Researcher: The target is a Trp repressor family protein from Bacillota: MQIDKIEAKMIDEFFDGILALESKEECFAFFDDLLTLNENKTIIQRYQVAKMLYEKKTYQTIEKETHASTATIARVKRSLFDGNNSYDMLFKRIEQANKLTENEEE

The starting nanobody, numbered sequentially, is: QVQLVESGGGLVQAGGSLRLSCAASGSISSIAKMGWYRQAPGKERELVAAIRFELDDTYYADSVKGRFTISRDNAKNTVYLQMNSLKPEDTAVYYCAAVDGDTLRRYWGQGTQVTVSS

The predicted pose of the binder on its target:
Amino acid sequence: MQIDKIEAKMIDEFFDGILALESKEECFAFFDDLLTLNENKTIIQRYQVAKMLYEKKTYQTIEKETHASTATIARVKRSLFDGNNSYDMLFKRIEQANKLTENEEE
Amino acid sequence: QVQLVESGGGLVQAGGSLRLSCAASGSISSIAKMGWYRQAPGKERELVAAIRFELDDTYYADSVKGRFTISRDNAKNTVYLQMNSLKPEDTAVYYCAAVDGDTLRRYWGQGTQVTVSS
């Protein structure tokens, strides 16, 4: 993993901080303090691209809705297969939580 | 733990075909994806092809699209890499990999040598 190239202590302290966040409001405030506007836009775009690829949307649809380039979409798709399966794990958890509230499909 | 055993490597002439197999055993019920990586001497390991089990979709590196096909046999917990139209640049050690969907741990096989002669 690319994260393994950073000192283990700093990695551990960072994720202790992430895991201490308890609400969307706290997440918004933390990432707004931590990252620039452009950095925030980039990570949110990549997450949305990963979600849409998980849902098997076409590149054309993803480009239109996220404004991501074809190159960005391809790189994120590679992460879904070359990565640690974290996107699939998270999206499954979110789907299960949403099913408990019973929403109409479509 | 997950154990992966590759087979099917060998020497083949350019334009020929090989089929690699990877059998998974052990605690395999939570494996979410499997794939094939390759590493040529002096080069970094690269992802060649992968399959996600639950979604049943595939990925191929651009250098192998149209020539390689990944598939699985659920009954034997085995994935295959059909390699057609082989080129000398496909020469590498090919590694099977699996990812546990619950723990996110990645497991590797020992590798199988593929050599493509001109």

Modeller: Every structure and outcome here is computed, with no laboratory measurement behind it.

Researcher: Tell me what p.Lys33Leu, p.Leu55Gly and p.Gly101Leu, one in each of the binder's CDR loops, do to affinity.

Modeller: They lower predicted affinity. Neither design docks convincingly, so contacts cannot explain why. The starting nanobody remains the template.

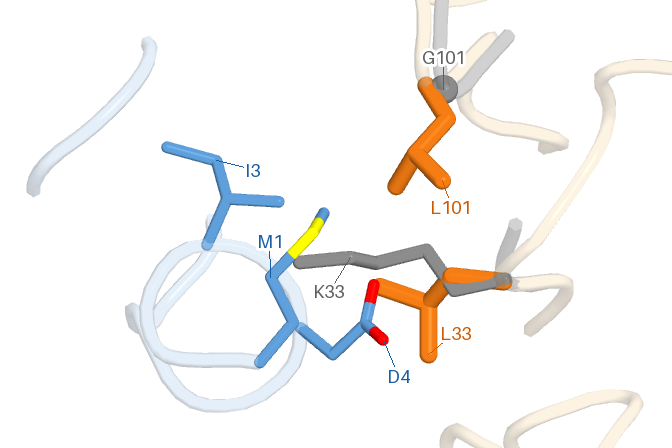
Substitutions p.Lys33Leu and p.Gly101Leu near target Met1, Ile3 and Asp4, with old side chains overlaid in gray, new ones orange and target residues blue. Dashes in these pictures mark polar contacts in a single prediction; the text counts only contacts that most of the models share.

Researcher: If we introduce p.Tyr59Gln in CDR2, should we expect improvement?

Modeller: No, expect a decline. An aromatic ring gives way to a polar amide, but without a reliable pose the cause is unclear.

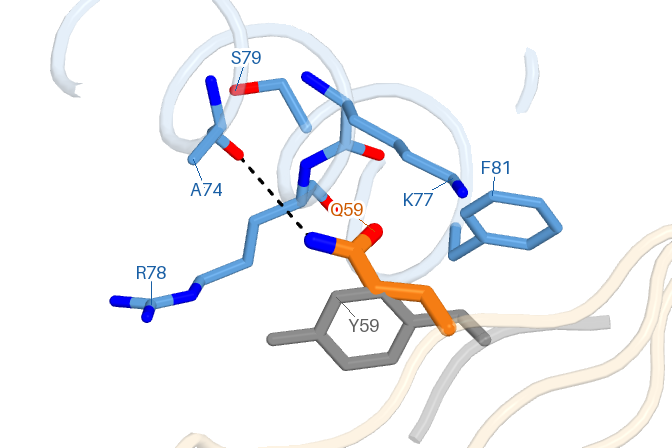
Substitution p.Tyr59Gln with target Lys77, Arg78 and Phe81.

Researcher: Tighter or looser binding after p.Ile28Thr in CDR1, with p.Glu54Ile and p.Leu55Ile in CDR2?

Modeller: Looser, by prediction. The binder's placement is still too uncertain to interpret, and the template stays.

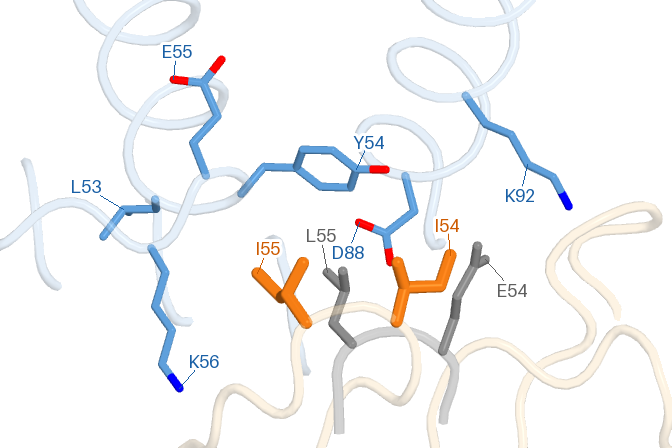
Substitutions p.Glu54Ile and p.Leu55Ile with target Tyr54, Lys56 and Lys92.

Researcher: Is binding preserved, improved or reduced following p.Arg52His in CDR2?

Modeller: Greatly improved, in the prediction, and a well-defined complex appears. The binder's His52 rests against target Phe81 and hydrogen-bonds to target Asp88. A compact polar ring probably fits between that aromatic group and the acid better than a long arginine. This variant becomes the template.

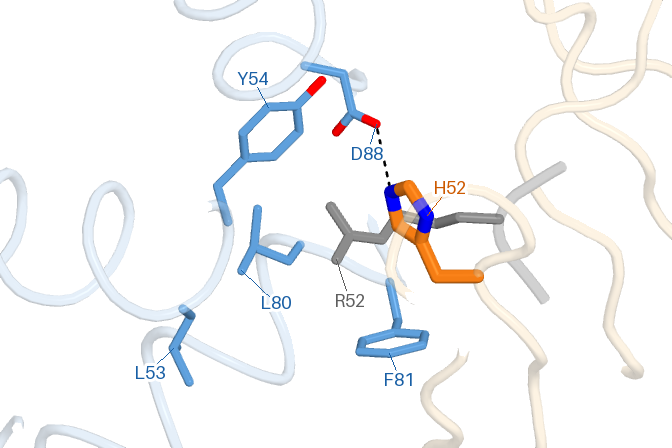
Substitution p.Arg52His with target Phe81 and Asp88.

Researcher: Should I expect p.Ala32Tyr, p.Tyr59Trp and p.Leu104Tyr, spread over the three loops, to leave binding intact or change it?

Modeller: Expect a change for the better. Ala32 had no stable contact, whereas Tyr32 touches and hydrogen-bonds to target Asp88. Trp59 keeps the packing on target Arg78 and Phe81 and adds Lys77. Tyr104 retains contact with target Asp88 and Met89, and now packs on Asn85 as well as bonding to it through the backbone.

Elsewhere, the binder's Glu54 is relieved of its closeness to the like-charged target Asp88, though Tyr37 stops packing on target Asp82 and Gly101 loses a backbone bond to target Lys92. Larger rings plausibly cover more surface, but no substitution can be credited separately. All three enter the template.

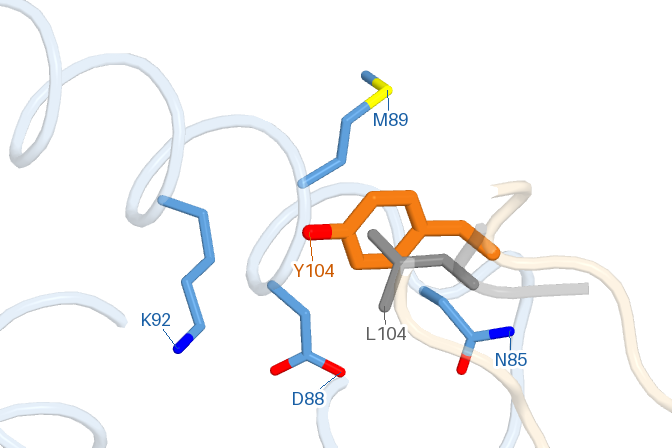
Substitution p.Leu104Tyr with target Asn85, Asp88 and Met89.

Researcher: Tell me what p.Val99Tyr, p.Tyr104Glu and p.Arg106Gln, all in CDR3, do to affinity.

Modeller: They lower predicted affinity. Tyr99 lies against target Asn85 as valine did. Glu104 gains a salt bridge to target Arg93 and keeps Met89, but releases Asn85 and Asp88. Arg106 hydrogen-bonded to target Asn85 and the backbone of Phe81 and Gly83; the shorter glutamine only grazes Asn85. The binder's Tyr32 gains packing on target Lys92, but it and Tyr37 lose their hydrogen bonds. The new ion pair apparently cannot repay these losses.

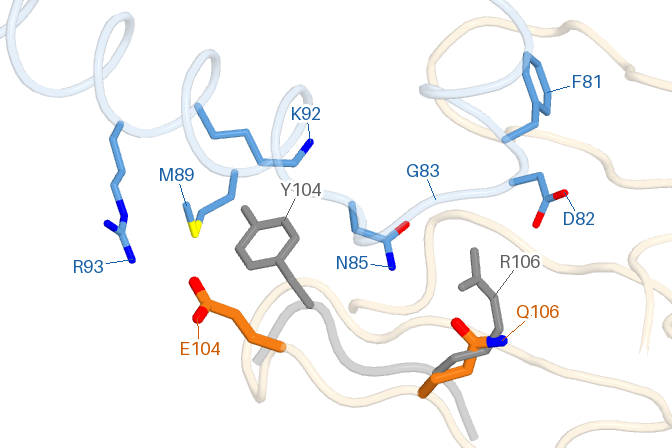
Substitutions p.Tyr104Glu and p.Arg106Gln with target Asn85, Met89 and Arg93.

Researcher: If we introduce p.Lys33Glu, p.Asp57Gln and p.Tyr104His, should we expect improvement?

Modeller: No, expect a steep decline, with no dependable pose. In the template, Lys33 forms a salt bridge with target Asp88 and hydrogen-bonds to Asn85 and the Leu80 backbone, while Asp57 in CDR2 pairs with target Lys77. Reversing one charge and neutralizing the other probably spoils both pairings, and the smaller ring at 104 may contribute.

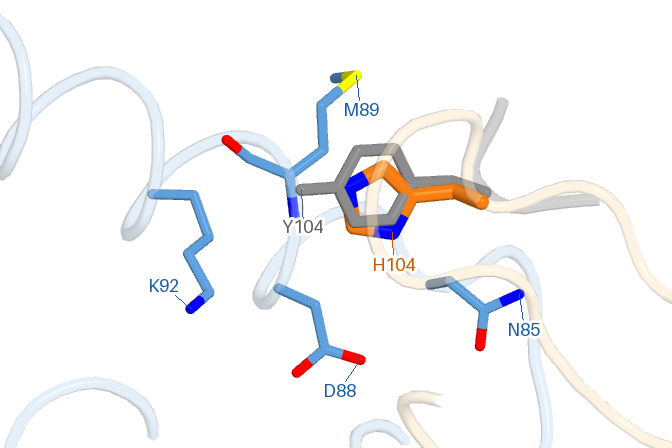
Substitution p.Tyr104His, overlaid on the template's pose, with target Asn85, Asp88 and Met89.

Researcher: Tighter or looser after p.Lys33Arg, p.Ile51Val and p.Leu55Phe?

Modeller: Much looser, as modelled, and the docking becomes uncertain. In CDR2, Ile51 only brushed target Phe81, and Leu55 lay against target Tyr54. Arginine keeps the charge at 33, so the bulk added there or at 55 may be the problem.

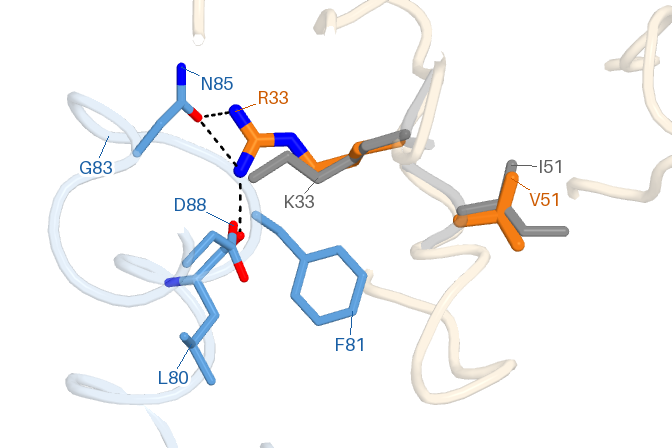
Substitutions p.Lys33Arg and p.Ile51Val with target Phe81, Asn85 and Asp88.

Researcher: Is binding preserved, improved or reduced following p.Ala50Trp, p.Asp57Ile and p.Trp59Glu in CDR2?

Modeller: Sharply reduced, by prediction, with no clear pose. All three original residues touched target Phe81. Tryptophan may crowd alanine's space, isoleucine cannot pair with target Lys77, and glutamate lacks the broad face of Trp59.

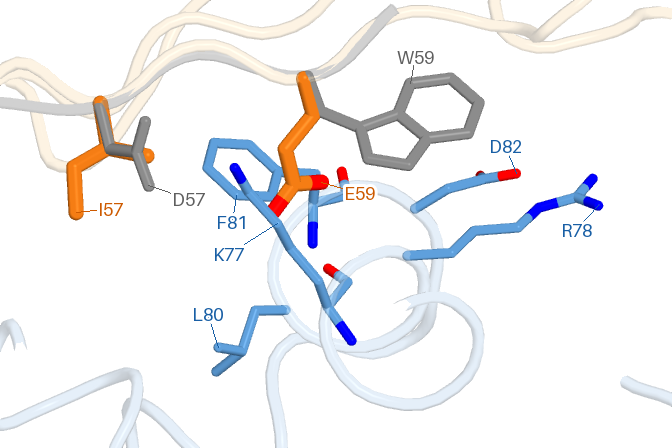
Substitutions p.Trp59Glu and p.Asp57Ile, overlaid on the template's pose, with target Lys77, Arg78 and Phe81.

Researcher: Should I expect p.Lys33Leu, p.Leu55Tyr and p.Asp57Leu to leave binding intact or change it?

Modeller: Expect a large change for the worse, leaving no trustworthy pose. Leucines cannot form the salt bridges to target Asp88 and Lys77, a likely cause. The ring at 55 cannot be judged separately.

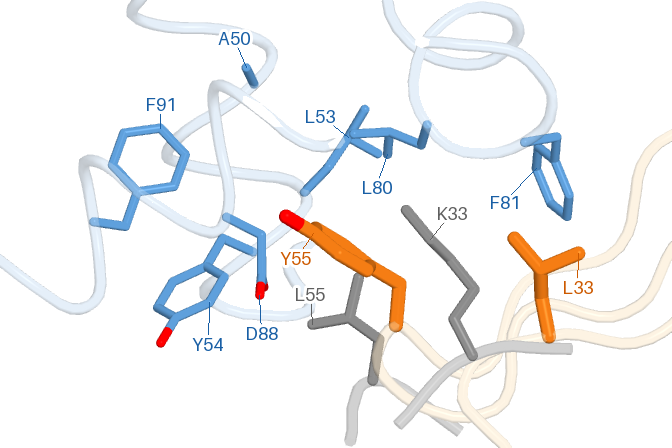
Substitutions p.Leu55Tyr and p.Lys33Leu with target Tyr54, Leu80 and Asp88.

Researcher: Tell me what p.Asp57Pro, p.Thr58Ala and p.Arg106Val do to affinity.

Modeller: Predicted affinity falls steeply, and the binder no longer settles in place. Proline removes the charge facing target Lys77 and may distort the neighboring backbone, which bonds to that lysine at Thr58. Valine cannot replace the hydrogen bonds of Arg106. The template stays.

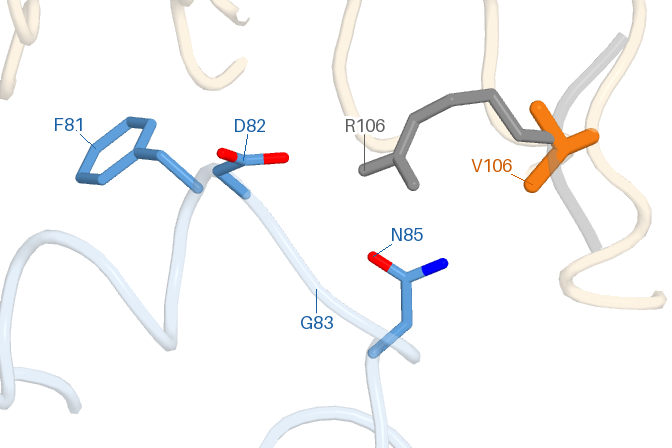
Substitution p.Arg106Val, overlaid on the template's pose, with target Phe81, Gly83 and Asn85.

Researcher: If we introduce p.Ile28Thr, p.Leu55Met and p.Asp102Lys, should we expect improvement?

Modeller: Yes, improvement is expected. Leu55 touched only target Tyr54, whereas Met55 also reaches Leu53, Leu80 and Phe81. Its flexible, unbranched chain seems suited to this hydrophobic patch. The binder's Glu54 trades a backbone bond to target Lys56 for a hydrogen bond to target Tyr54, and the binder's Asp56 now pairs with that lysine. Positions 28 and 102 make no lasting contact before or after, so methionine is the likeliest contributor, though it is not isolated. All three join the template.

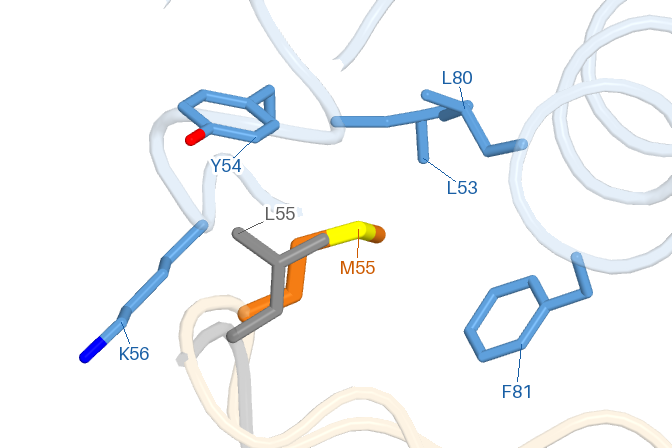
Substitution p.Leu55Met with target Leu53, Tyr54, Leu80 and Phe81.

Researcher: Tighter or looser after p.Ile51Val, p.His52Ala and p.Trp59Leu?

Modeller: Looser, by prediction. Val51 and Leu59 touch the same target residues as their predecessors. Ala52 still meets target Phe81 but cannot hydrogen-bond to Asp88. The binder's Leu47, Glu54 and Met55 also lose contacts with target Phe81, Tyr54 and Leu80, respectively, suggesting that smaller side chains slacken the surrounding fit.

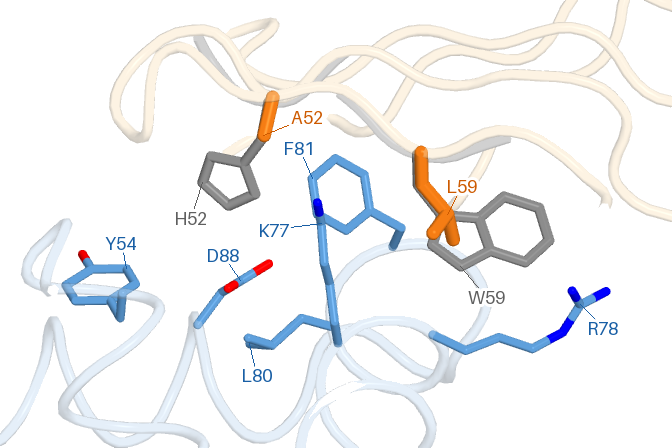
Substitutions p.Trp59Leu and p.His52Ala with target Arg78, Phe81 and Asp88.

Researcher: Is binding preserved, improved or reduced following p.Lys33Gln, p.Ala50Phe and p.Arg106Leu?

Modeller: Greatly reduced, in the prediction, with no credible pose. Glutamine lacks the charge for target Asp88, phenylalanine may collide with target Phe81, and leucine's side chain cannot bond to the target backbone.

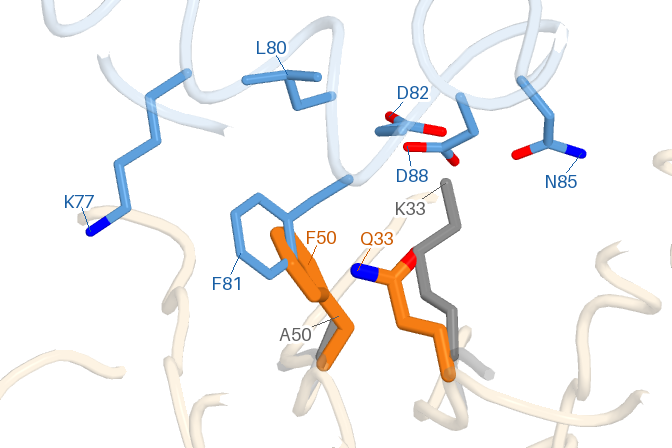
Substitutions p.Lys33Gln and p.Ala50Phe, overlaid on the template's pose, with target Phe81, Asn85 and Asp88.

Researcher: Should I expect p.Thr28Ile, p.His52Arg and p.Tyr104Leu to leave binding intact or change it?

Modeller: Expect a large change for the worse, and an uncertain pose. All three restore starting residues. Arg52 is the main suspect, since Ile28 and Leu104 were both present when histidine first produced a defined complex.

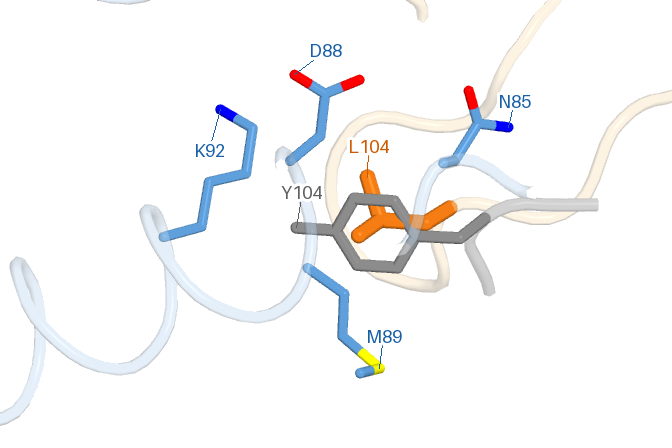
Substitution p.Tyr104Leu with target Asn85, Asp88 and Met89.

Researcher: Tell me what p.Lys33Arg, p.Asp57Glu and p.Tyr104Phe do to affinity.

Modeller: They lower predicted affinity. Each keeps its predecessor's contacts, while Arg33 and Glu57 add packing on target Phe81, Glu57 on Lys77, and Phe104 on Lys92. However, the binder's Arg106 loses its bond to the target Phe81 backbone. The contacts explain this decline only partly.

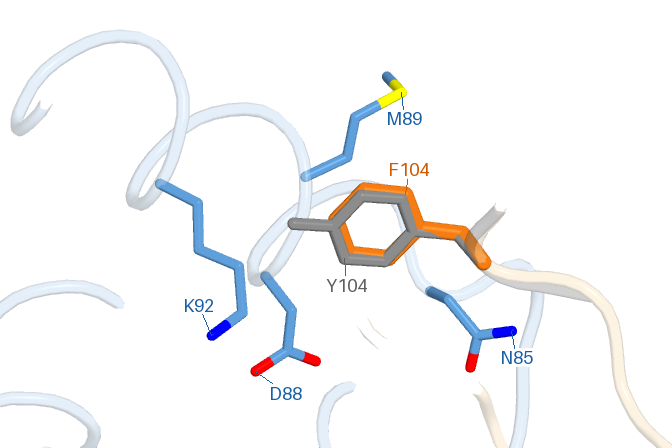
Substitution p.Tyr104Phe with target Asn85, Met89 and Lys92.

Researcher: If we introduce p.Lys33Arg alone, should we expect improvement?

Modeller: No, expect a decline. Arginine keeps the hydrogen bonds to target Leu80 and Asn85 and touches Phe81, but here loses the Asp88 salt bridge. The binder's Tyr104 gains target Lys92, while Arg106 loses its bonds to target Phe81 and Asn85. The bulkier charged group probably disturbs this shared network.

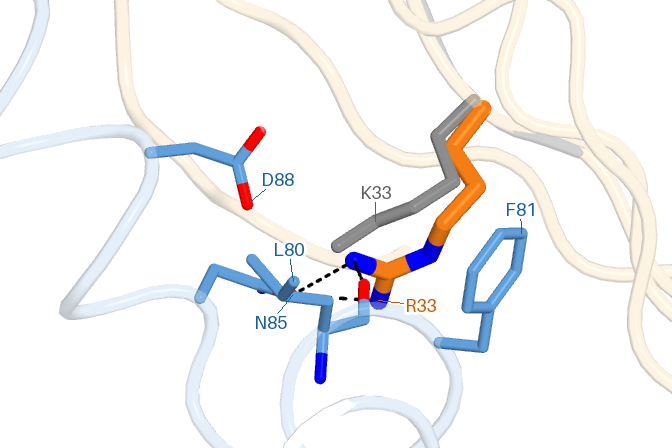
Substitution p.Lys33Arg with target Leu80, Phe81, Asn85 and Asp88.

Researcher: Tighter or looser after p.Lys33His, p.Met55Gln and p.Arg106Thr?

Modeller: Much looser, as modelled, with no reliable docking. Histidine is shorter than lysine and mostly neutral, glutamine brings polarity to the hydrophobic patch, and threonine lacks arginine's reach. Any of these could contribute.

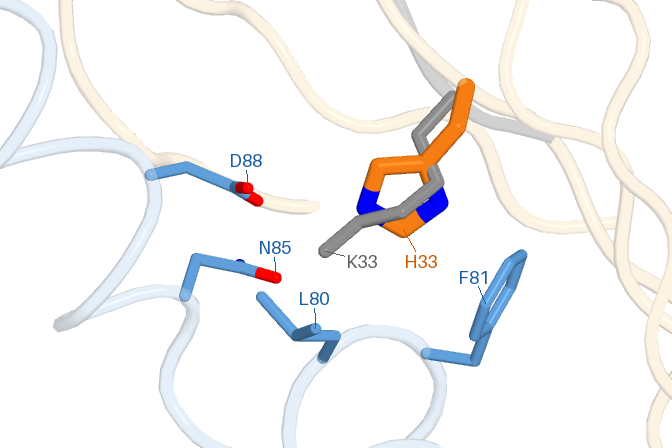
Substitution p.Lys33His, overlaid on the template's pose, with target Leu80, Asn85 and Asp88.

Researcher: Which design is best overall?

Modeller: The template carrying p.Ile28Thr, p.Ala32Tyr, p.Arg52His, p.Leu55Met, p.Tyr59Trp, p.Asp102Lys and p.Leu104Tyr. It has a confidently modelled interface and is predicted to bind far better than the start: QVQLVESGGGLVQAGGSLRLSCAASGSTSSIYKMGWYRQAPGKERELVAAIHFEMDDTWYADSVKGRFTISRDNAKNTVYLQMNSLKPEDTAVYYCAAVDGKTYRRYWGQGTQVTVSS

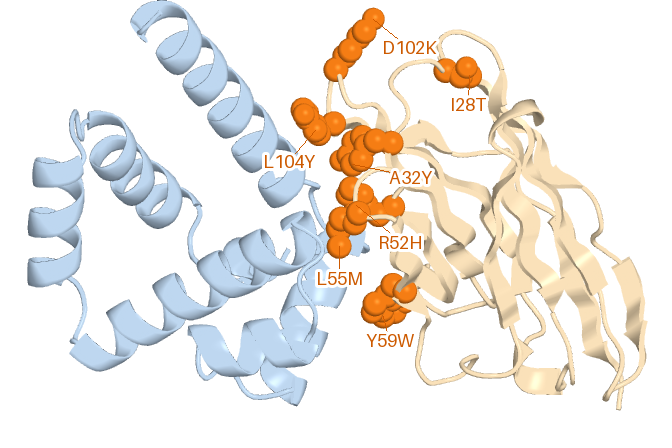
The whole final complex, with the target pale blue, the binder pale orange and side chains differing from the start as orange spheres.

Researcher: What does this target want from a binder?

Modeller: The predictions favor close packing around target Phe81, supplied by the binder's Leu47, small Ala50, compact His52, flexible Met55 and broad Trp59. They favor Tyr32, Lys33 and His52 as polar partners for target Asp88, and Tyr104 and Arg106 around target Asn85. Binder acids at 54, 56 and 57 complement target Lys92, Lys56 and Lys77, respectively.

They disfavor arginine at 52 and at 33, the latter despite its matching charge. On weaker evidence from combined substitutions, they also argue against bulky rings at 50 or 55, removing the charge at 33 or 57, and shortening Arg106.